Target, a helix-turn-helix protein: MVETYVRKEPYTLKMLRAKYDLTQAQAGKKVGVSADVWHNWEKAKTFPNIPQLQKIEEEFNVTYNDIIFLTNNNV

Starting minibinder: SSEKAKEDAKKVEEKLKEMKEKIEGGEILTIEEFEEMLDFIQGSEFESSEEALAHYNILVELYYLNKRKAAEAAAANQ

This is the structural model for those sequences.
């Protein structure tokens, strides 16, 4: 009942990766980083720099406003 | 330590405020300045990962504000 409405839902990096059926290594390769770097982004331990963020937008067909980082660790 | 985290957060807030004031005042910052600020945020200690994320989001929003102001300035000079 909300399919057209849901197109505006935010995505985690994990959801974006799952949308394209990718491992962390494969997703990392699409944006020029290792699986470990991608994993740390999914955990919000580190964050993509500006070029990396733009590559994510391009490769996963999203804008930054559509991406959410889920934090489950203390700094 | 909690004391280091408070000091780091204050420095990050001051640097982000300075960047915002420059952009709102008409200065167009470089991509290198944003990359340096990101490195500073990621090298800082925060009391929580939510705080670190909040600073990151502010930096990214400033980047897009900077980009929009650069485009507006270019249009005004045609």
């Amino acid at each position: 009942m909300v399919e057209t409405y849901v197109r505006k839902e935010p995505y985690t990096l994990k959801m974006l990766r799952a949308k394209y059926d990718l491992t962390q290594a494969q997703a990392g390769k699409k944006v020029g980083v290792s699986a470990d770097v991608w994993h740390n982004w999914e955990k919000a331990k580190t964050f993509p720099n500006i070029p990396q963020l733009q590559k994510i937008e391009e490769e996963f067909n999203v804008t930054y406003n559509d991406i959410i980082f889920l934090t489950n660790n203390n700094v | 330590s909690s004391e280091k985290a408070k000091e780091d957060a204050k420095k990050v807030e001051e640097k982000l405020k300075e960047m915002k004031e420059k952009i709102e005042g008409g200065e167009i910052l470089t991509i290198e300045e944003f990359e340096e600020m990101l490195d500073f945020i990621q090298g800082s200690e925060f009391e929580s990962s939510e705080e670190a994320l909040a600073h990151y989001n502010i930096l990214v929003e400033l980047y897009y504000l900077n980009k929009r102001k650069a485009a507006e300035a270019a249009a005004a000079n045609q």

Every structure and binding outcome here comes from computation, and none has been measured.

## Variant 1

Is the binder's Ala52Leu variant expected to bind more strongly?

Prediction: No, it's a weaker binder. In helix 3, Ala52 only grazes target Phe47. Leucine packs against that ring, but binder Gln42 loses its packing on target Thr46, so the added bulk may disturb the neighboring fit. The starting design remains the baseline.

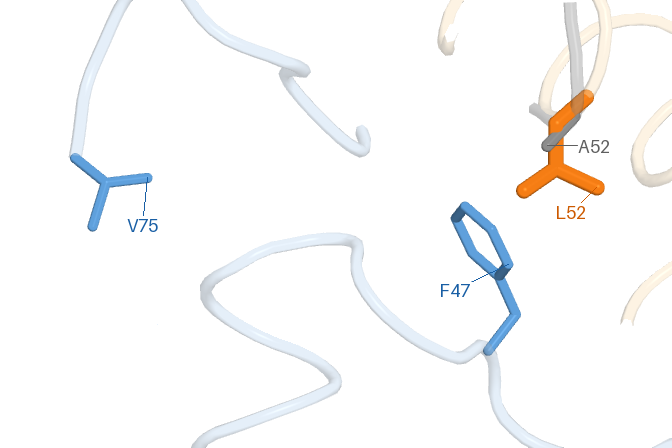
Ala52Leu beside target Phe47 and Val75, with the old side chain gray, the new one orange and target residues blue. Here and below, any dashes link polar atoms that lie close in one sampled model; the description keeps to bonds found in a majority of the models.

## Variant 2

Does Glu35Tyr/Phe46Met improve binding to the target?

Prediction: No, it makes binding worse. Glu35 in helix 2 skims target Ile50 and Pro51, whereas tyrosine rests on target Asn49 and Pro51. Binder loop position 46 makes no steady contact either way, and binder Glu61 gains target Tyr64. These contacts don't explain the decline.

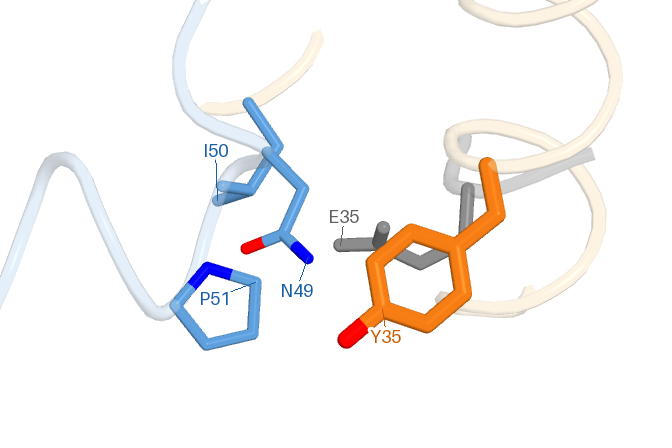
Glu35Tyr with target Asn49, Ile50 and Pro51.

## Variant 3

Does the Ser48Gln/Tyr56Ile variant still hold onto the target as well as before?

Prediction: Yes, and even better. Tyr56 in helix 3 contacts target Phe47, Pro48 and Phe69, while isoleucine keeps only Phe47. Binder loop position 48 has no lasting contact before or after. The binder shifts, gaining contacts from Phe34, Glu35 and Asn57 to target Ile50, Pro51 and Ile68, respectively. These may outweigh losses that include two hydrogen bonds to the target's backbone. Both replacements enter the baseline.

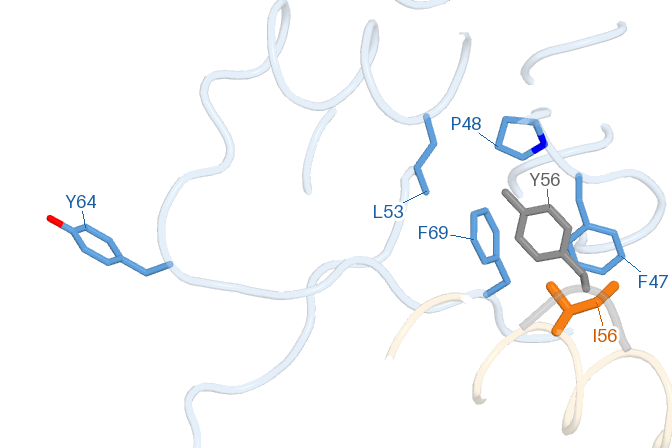
Tyr56Ile with target Phe47, Pro48 and Phe69.

## Variant 4

Is the Leu53Phe/Tyr63Arg variant a stronger binder?

Prediction: No, it's far weaker, with no reliable placement on the target. In helix 3, binder Leu53 sits against target Ala44, Phe47 and Phe69, and Tyr63 against target Ile50, Leu53 and Glu57. Phenylalanine may crowd the first patch, or arginine may cover the second poorly.

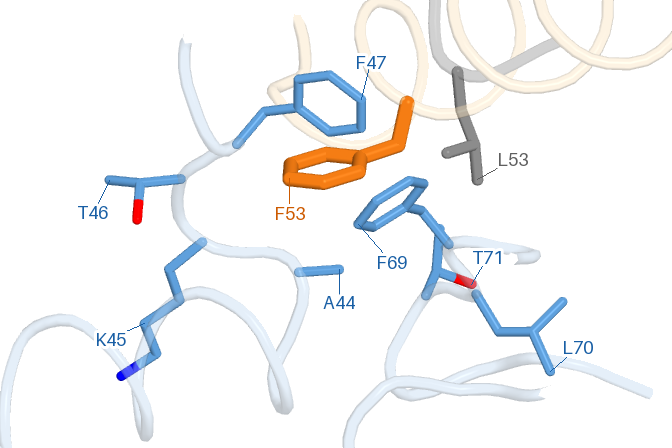
Leu53Phe with target Ala44, Phe47, Phe69 and Thr71.

## Variant 5

Does Tyr64Asp/Lys67His improve binding to the target?

Prediction: No, it makes binding much worse, and no convincing complex forms. From helix 3, binder Tyr64 hydrogen-bonds to target Glu57 and packs near target Asp66, while binder Lys67 forms a salt bridge with the same glutamate. Adding a negative charge and largely removing a positive one probably suits this acidic patch poorly.

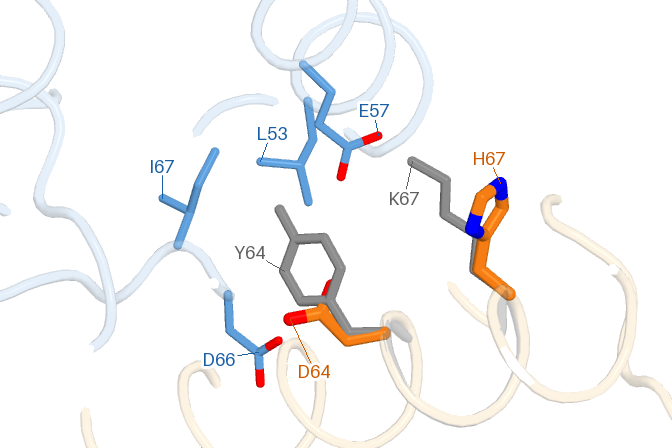
Tyr64Asp/Lys67His laid onto the baseline pose, with target Glu57, Asp66 and Ile67.

## Variant 6

Does the Glu35Arg/Val60Ala variant hold onto the target as well as the baseline?

Prediction: No, it holds on far less well, and its position is uncertain. Glu35 lies against target Ile50 and Pro51, and Val60 in helix 3 brushes target Leu53, Ile67 and Phe69. Either the charge reversal or the loss of nonpolar bulk could be responsible.

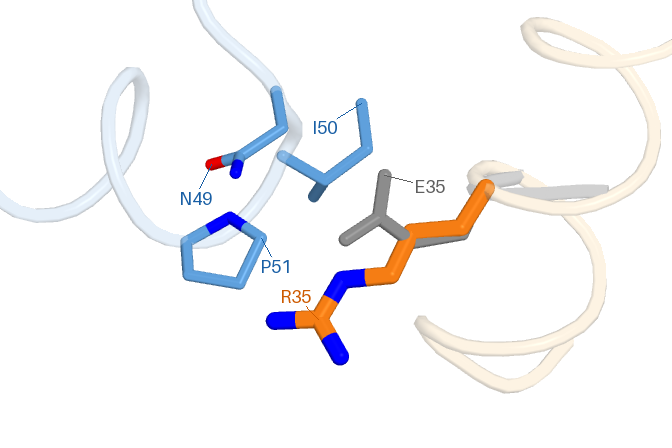
Glu35Arg laid onto the baseline pose, with target Asn49, Ile50 and Pro51.

## Variant 7

Is the Ile56Tyr variant a stronger binder?

Prediction: No, it's weaker. Tyrosine reaches beyond target Phe47 to Pro48 and Phe69 again and restores its backbone hydrogen bond. But the binder moves, and its Phe34, Glu35 and Asn57 give up the contacts gained in variant 3. The local gain seems to cost more elsewhere, and Ile56 stays.

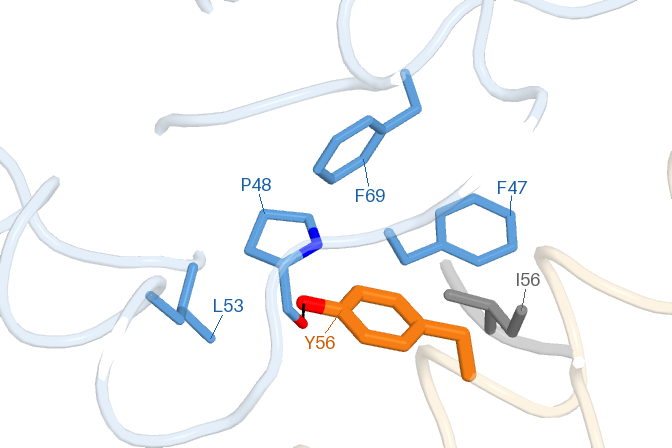
Ile56Tyr with target Phe47, Pro48, Leu53 and Phe69.

## Variant 8

Does Glu35Ile improve binding to the target?

Prediction: No, it makes binding much worse. Glutamate packs against target Ile50 and Pro51, but with isoleucine the binder finds no dependable placement. A nonpolar side chain would seem to suit those neighbors, so the contacts leave this unexplained.

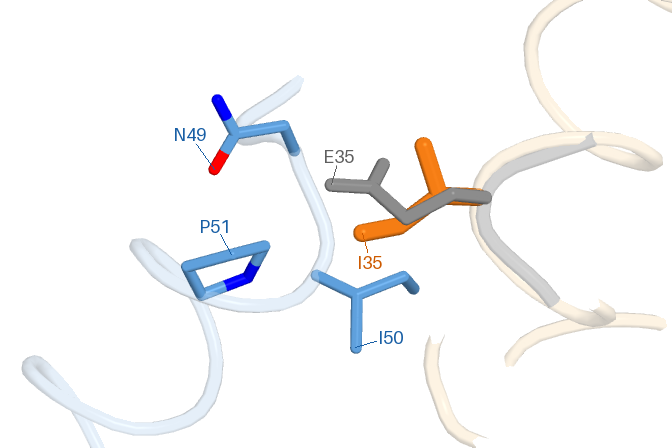
Glu35Ile laid onto the baseline pose, with target Asn49, Ile50 and Pro51.

## Variant 9

Does the Tyr63Trp variant still hold onto the target as well as before?

Prediction: Yes, and even better. Tryptophan keeps tyrosine's packing against target Ile50 and Leu53 and its hydrogen bond to target Glu57, while its other packing moves from that glutamate to target Gln54. The broader ring probably covers this target helix better while still offering a hydrogen-bond donor. Trp63 joins the baseline.

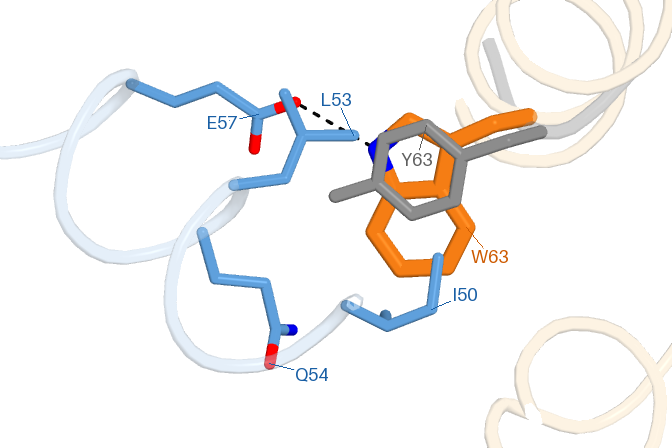
Tyr63Trp with target Ile50, Leu53, Gln54 and Glu57.

## Variant 10

Is the Leu38Pro/Leu53Ile variant a stronger binder?

Prediction: No, it's much weaker. Leu38 in helix 2 rests on target Asn49, a contact that proline loses. In the shifted pose, binder Ile53 keeps target Ala44 and Phe47 but trades Phe69 for Thr71. Proline tends to break helices, though its effect can't be separated from isoleucine's here.

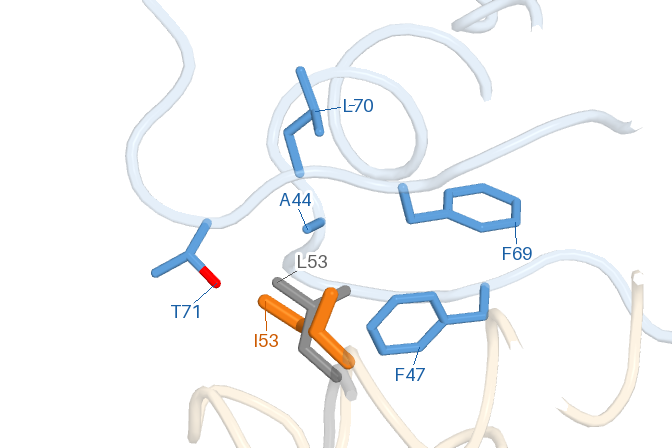
Leu53Ile with target Ala44, Phe47, Phe69 and Thr71.

## Variant 11

Does Leu53Lys/Val60Pro improve binding to the target?

Prediction: No, it makes binding far worse, leaving no trustworthy pose. Lysine brings a charge to where leucine meets nonpolar target Ala44, Phe47 and Phe69. Val60 only lightly touches target Ile67 and Phe69, but proline there may distort binder helix 3.

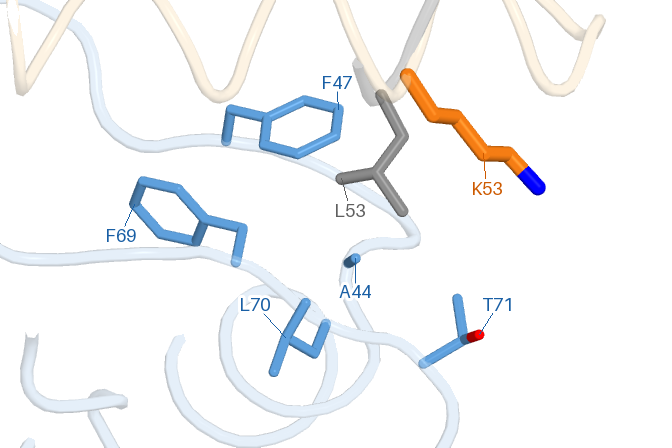
Leu53Lys laid onto the baseline pose, with target Ala44, Phe47 and Phe69.

## Variant 12

Does the Ile56Tyr/Tyr64Asp variant hold on as well as the baseline?

Prediction: No, it holds on much less well. Tyr56 regains target Pro48 and Phe69, but binder position 64 leaves target Glu57, Asp66 and Ile67 for target Tyr64. As the pose changes, binder Phe34 and Glu35 lose target Ile50. Repulsion between aspartate and the acidic patch may contribute.

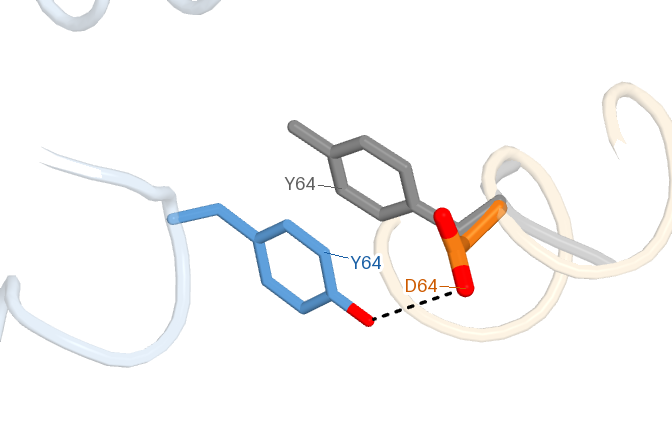
Tyr64Asp beside target Tyr64, with the old binder laid onto the new pose.

## Variant 13

Is the Trp63Met/Lys67Arg variant a stronger binder?

Prediction: No, it's far weaker. Methionine touches target Ile50 and Tyr64 but lacks tryptophan's contacts with target Leu53, Gln54 and Glu57. Arginine keeps the salt bridge to target Glu57 and also reaches target Tyr64. The binder shifts, and its own Tyr64 loses target Glu57 and Asp66. Preserving the charge pair is apparently not enough.

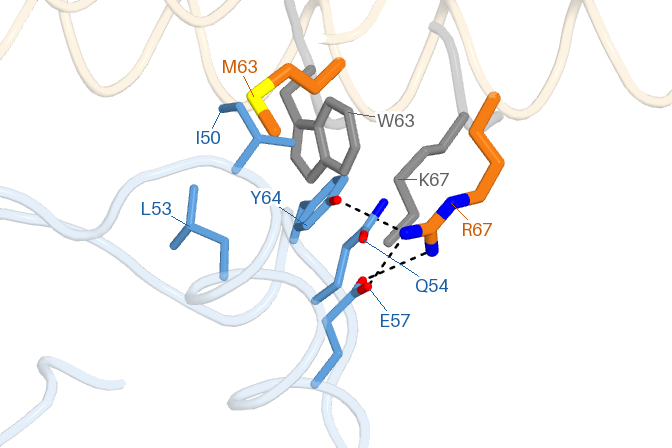
Trp63Met/Lys67Arg with target Ile50, Leu53, Gln54, Glu57 and Tyr64.

## Variant 14

Does Ile56Tyr improve binding with Trp63 in the baseline?

Prediction: No, it makes binding worse. Tyrosine again adds target Pro48 and Phe69, and binder Gln42 returns to target Thr46 and Phe47. The accompanying shift takes binder Phe34 and Glu35 off target Ile50, and binder Leu53 off target Ala44, which may outweigh those gains.

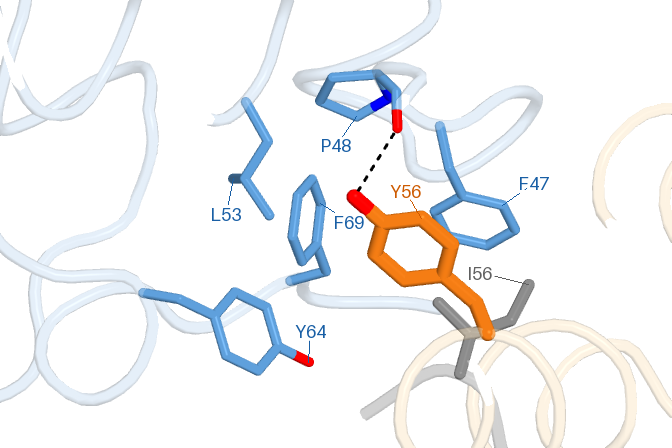
Ile56Tyr with target Phe47, Pro48, Tyr64 and Phe69.

## Variant 15

Does the Gln48Ser variant still hold onto the target as well as before?

Prediction: No, it holds on far less well and can't be placed with confidence. Gln48 sits in a binder loop without steady target contact, so the contacts offer no explanation. An effect on the loop's shape is possible. Gln48 stays.

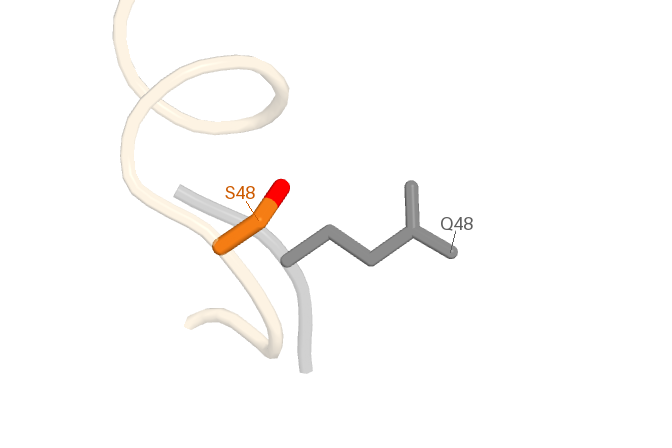
Gln48Ser laid onto the baseline pose, with no target residue near enough to draw.

## Variant 16

Is the Glu35Ile/Ile56Tyr variant a stronger binder?

Prediction: Yes, stronger. Where Glu35 touched target Ile50, isoleucine lies on target Asn49 and Pro51. Tyr56 extends from target Phe47 to Pro48, Tyr64 and Phe69, hydrogen-bonding to that proline's backbone. The binder resettles: its Ile31 gains target Pro51 and its Leu38 gains target Phe47, though its Asn57 loses target Ile68 and Phe69.

Each replacement alone lowers predicted binding, although Glu35Ile was tried before Trp63 was present. Together they may favor the same pose, and both enter the baseline.

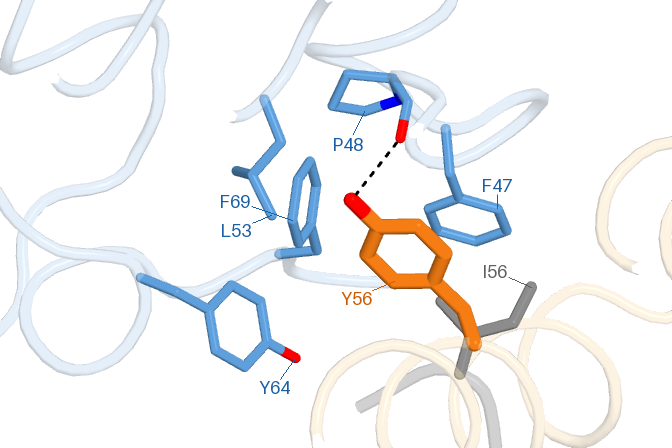
Ile56Tyr with target Phe47, Pro48, Leu53, Tyr64 and Phe69.

## Variant 17

Does Leu53Phe/Tyr56Phe improve binding to the target?

Prediction: No, it makes binding much worse, with no well-defined complex. Both original side chains press on target Phe47 and Phe69. A ring at binder position 53 may crowd them, and Phe56 lacks the hydroxyl that bonds to the backbone of target Pro48. Either change could be the cause.

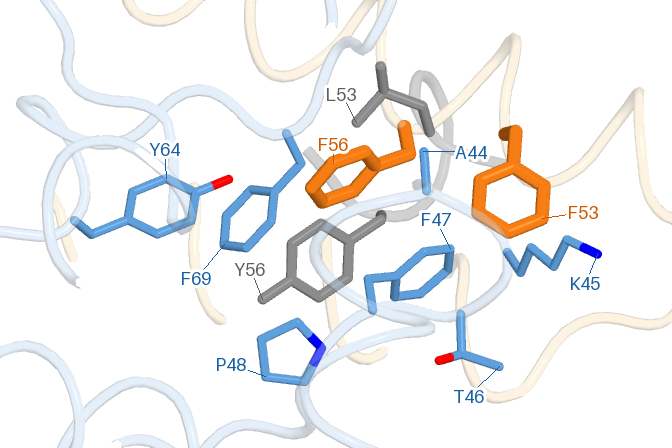
Leu53Phe/Tyr56Phe with target Phe47, Pro48, Tyr64 and Phe69.

## Variant 18

Does the Ile31Ala variant hold on as well as the baseline?

Prediction: No, it holds on less well. Ile31 in helix 2 covers target Ile50 and Pro51, and alanine appears too short to reach them. Binder Trp63 picks up target Gln54, seemingly without making up the loss.

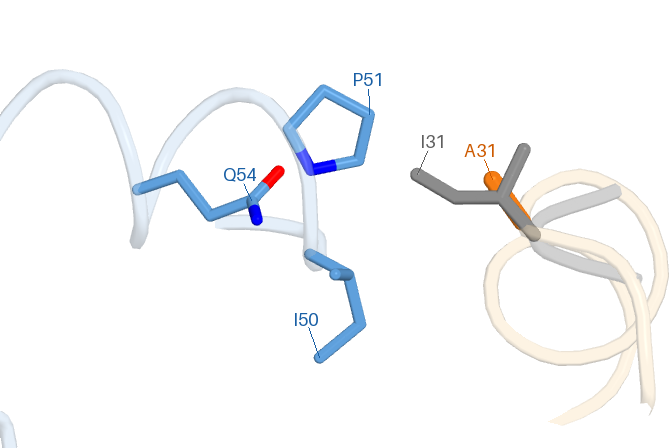
Ile31Ala with target Ile50, Pro51 and Gln54.

## Variant 19

Is the Leu53Ala variant a stronger binder?

Prediction: No, it's much weaker. Leucine spans target Phe47 and Phe69, while alanine reaches only the first. The pose slips, taking binder Ile31 and Ile35 off target Pro51 despite new contacts elsewhere. Leucine probably anchors the binder against the two rings.

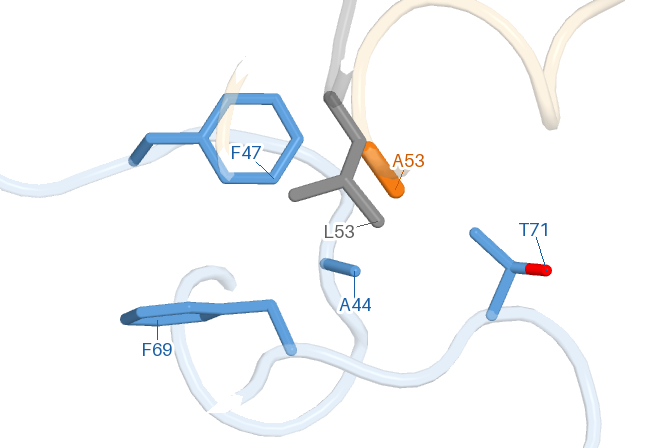
Leu53Ala with target Ala44, Phe47, Phe69 and Thr71.

## What does this target want from a binder?

The best design is variant 16, predicted to bind far better than the start, from which it differs by Glu35Ile/Ser48Gln/Tyr63Trp.

Its sequence: SSEKAKEDAKKVEEKLKEMKEKIEGGEILTIEEFIEMLDFIQGSEFEQSEEALAHYNILVELWYLNKRKAAEAAAANQ

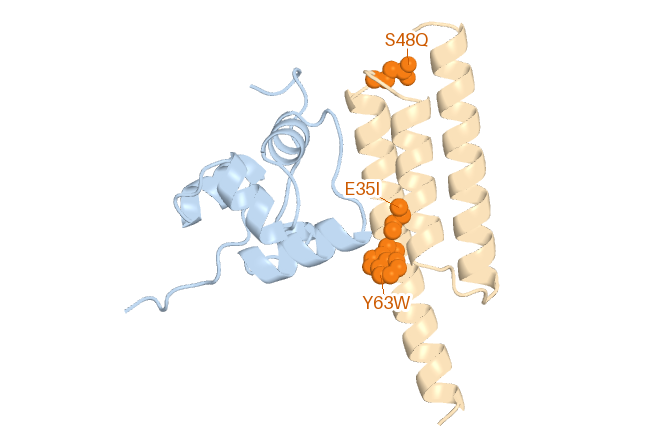
The final complex, with the target pale blue, the binder pale orange and side chains that differ from the start as orange spheres.

The predictions favor nonpolar cover for the target's loop residues Phe47 and Phe69. Leucine suits binder position 53: alanine does far worse, as do paired replacements containing phenylalanine, isoleucine or lysine. At binder position 56, tyrosine adds packing and a backbone hydrogen bond, but it beats isoleucine only when accompanied by Ile35.

Around target Asn49, Ile50 and Pro51, the favored design presents sizeable nonpolar side chains from helix 2: Ile31, Phe34, Ile35 and Leu38. From helix 3, the predictions favor the broad ring of Trp63 against target Ile50, and keeping binder Tyr64 and Lys67 near target Glu57. They also prefer glutamine to serine at binder position 48, for reasons the contacts don't reveal.

They argue against shrinking binder Ile31 or enlarging Ala52 to leucine. From paired replacements only, they also disfavor proline in the contacting helices and aspartate near the target's acidic patch. Because the pose can shift, each replacement is best judged by its effect on the whole interface.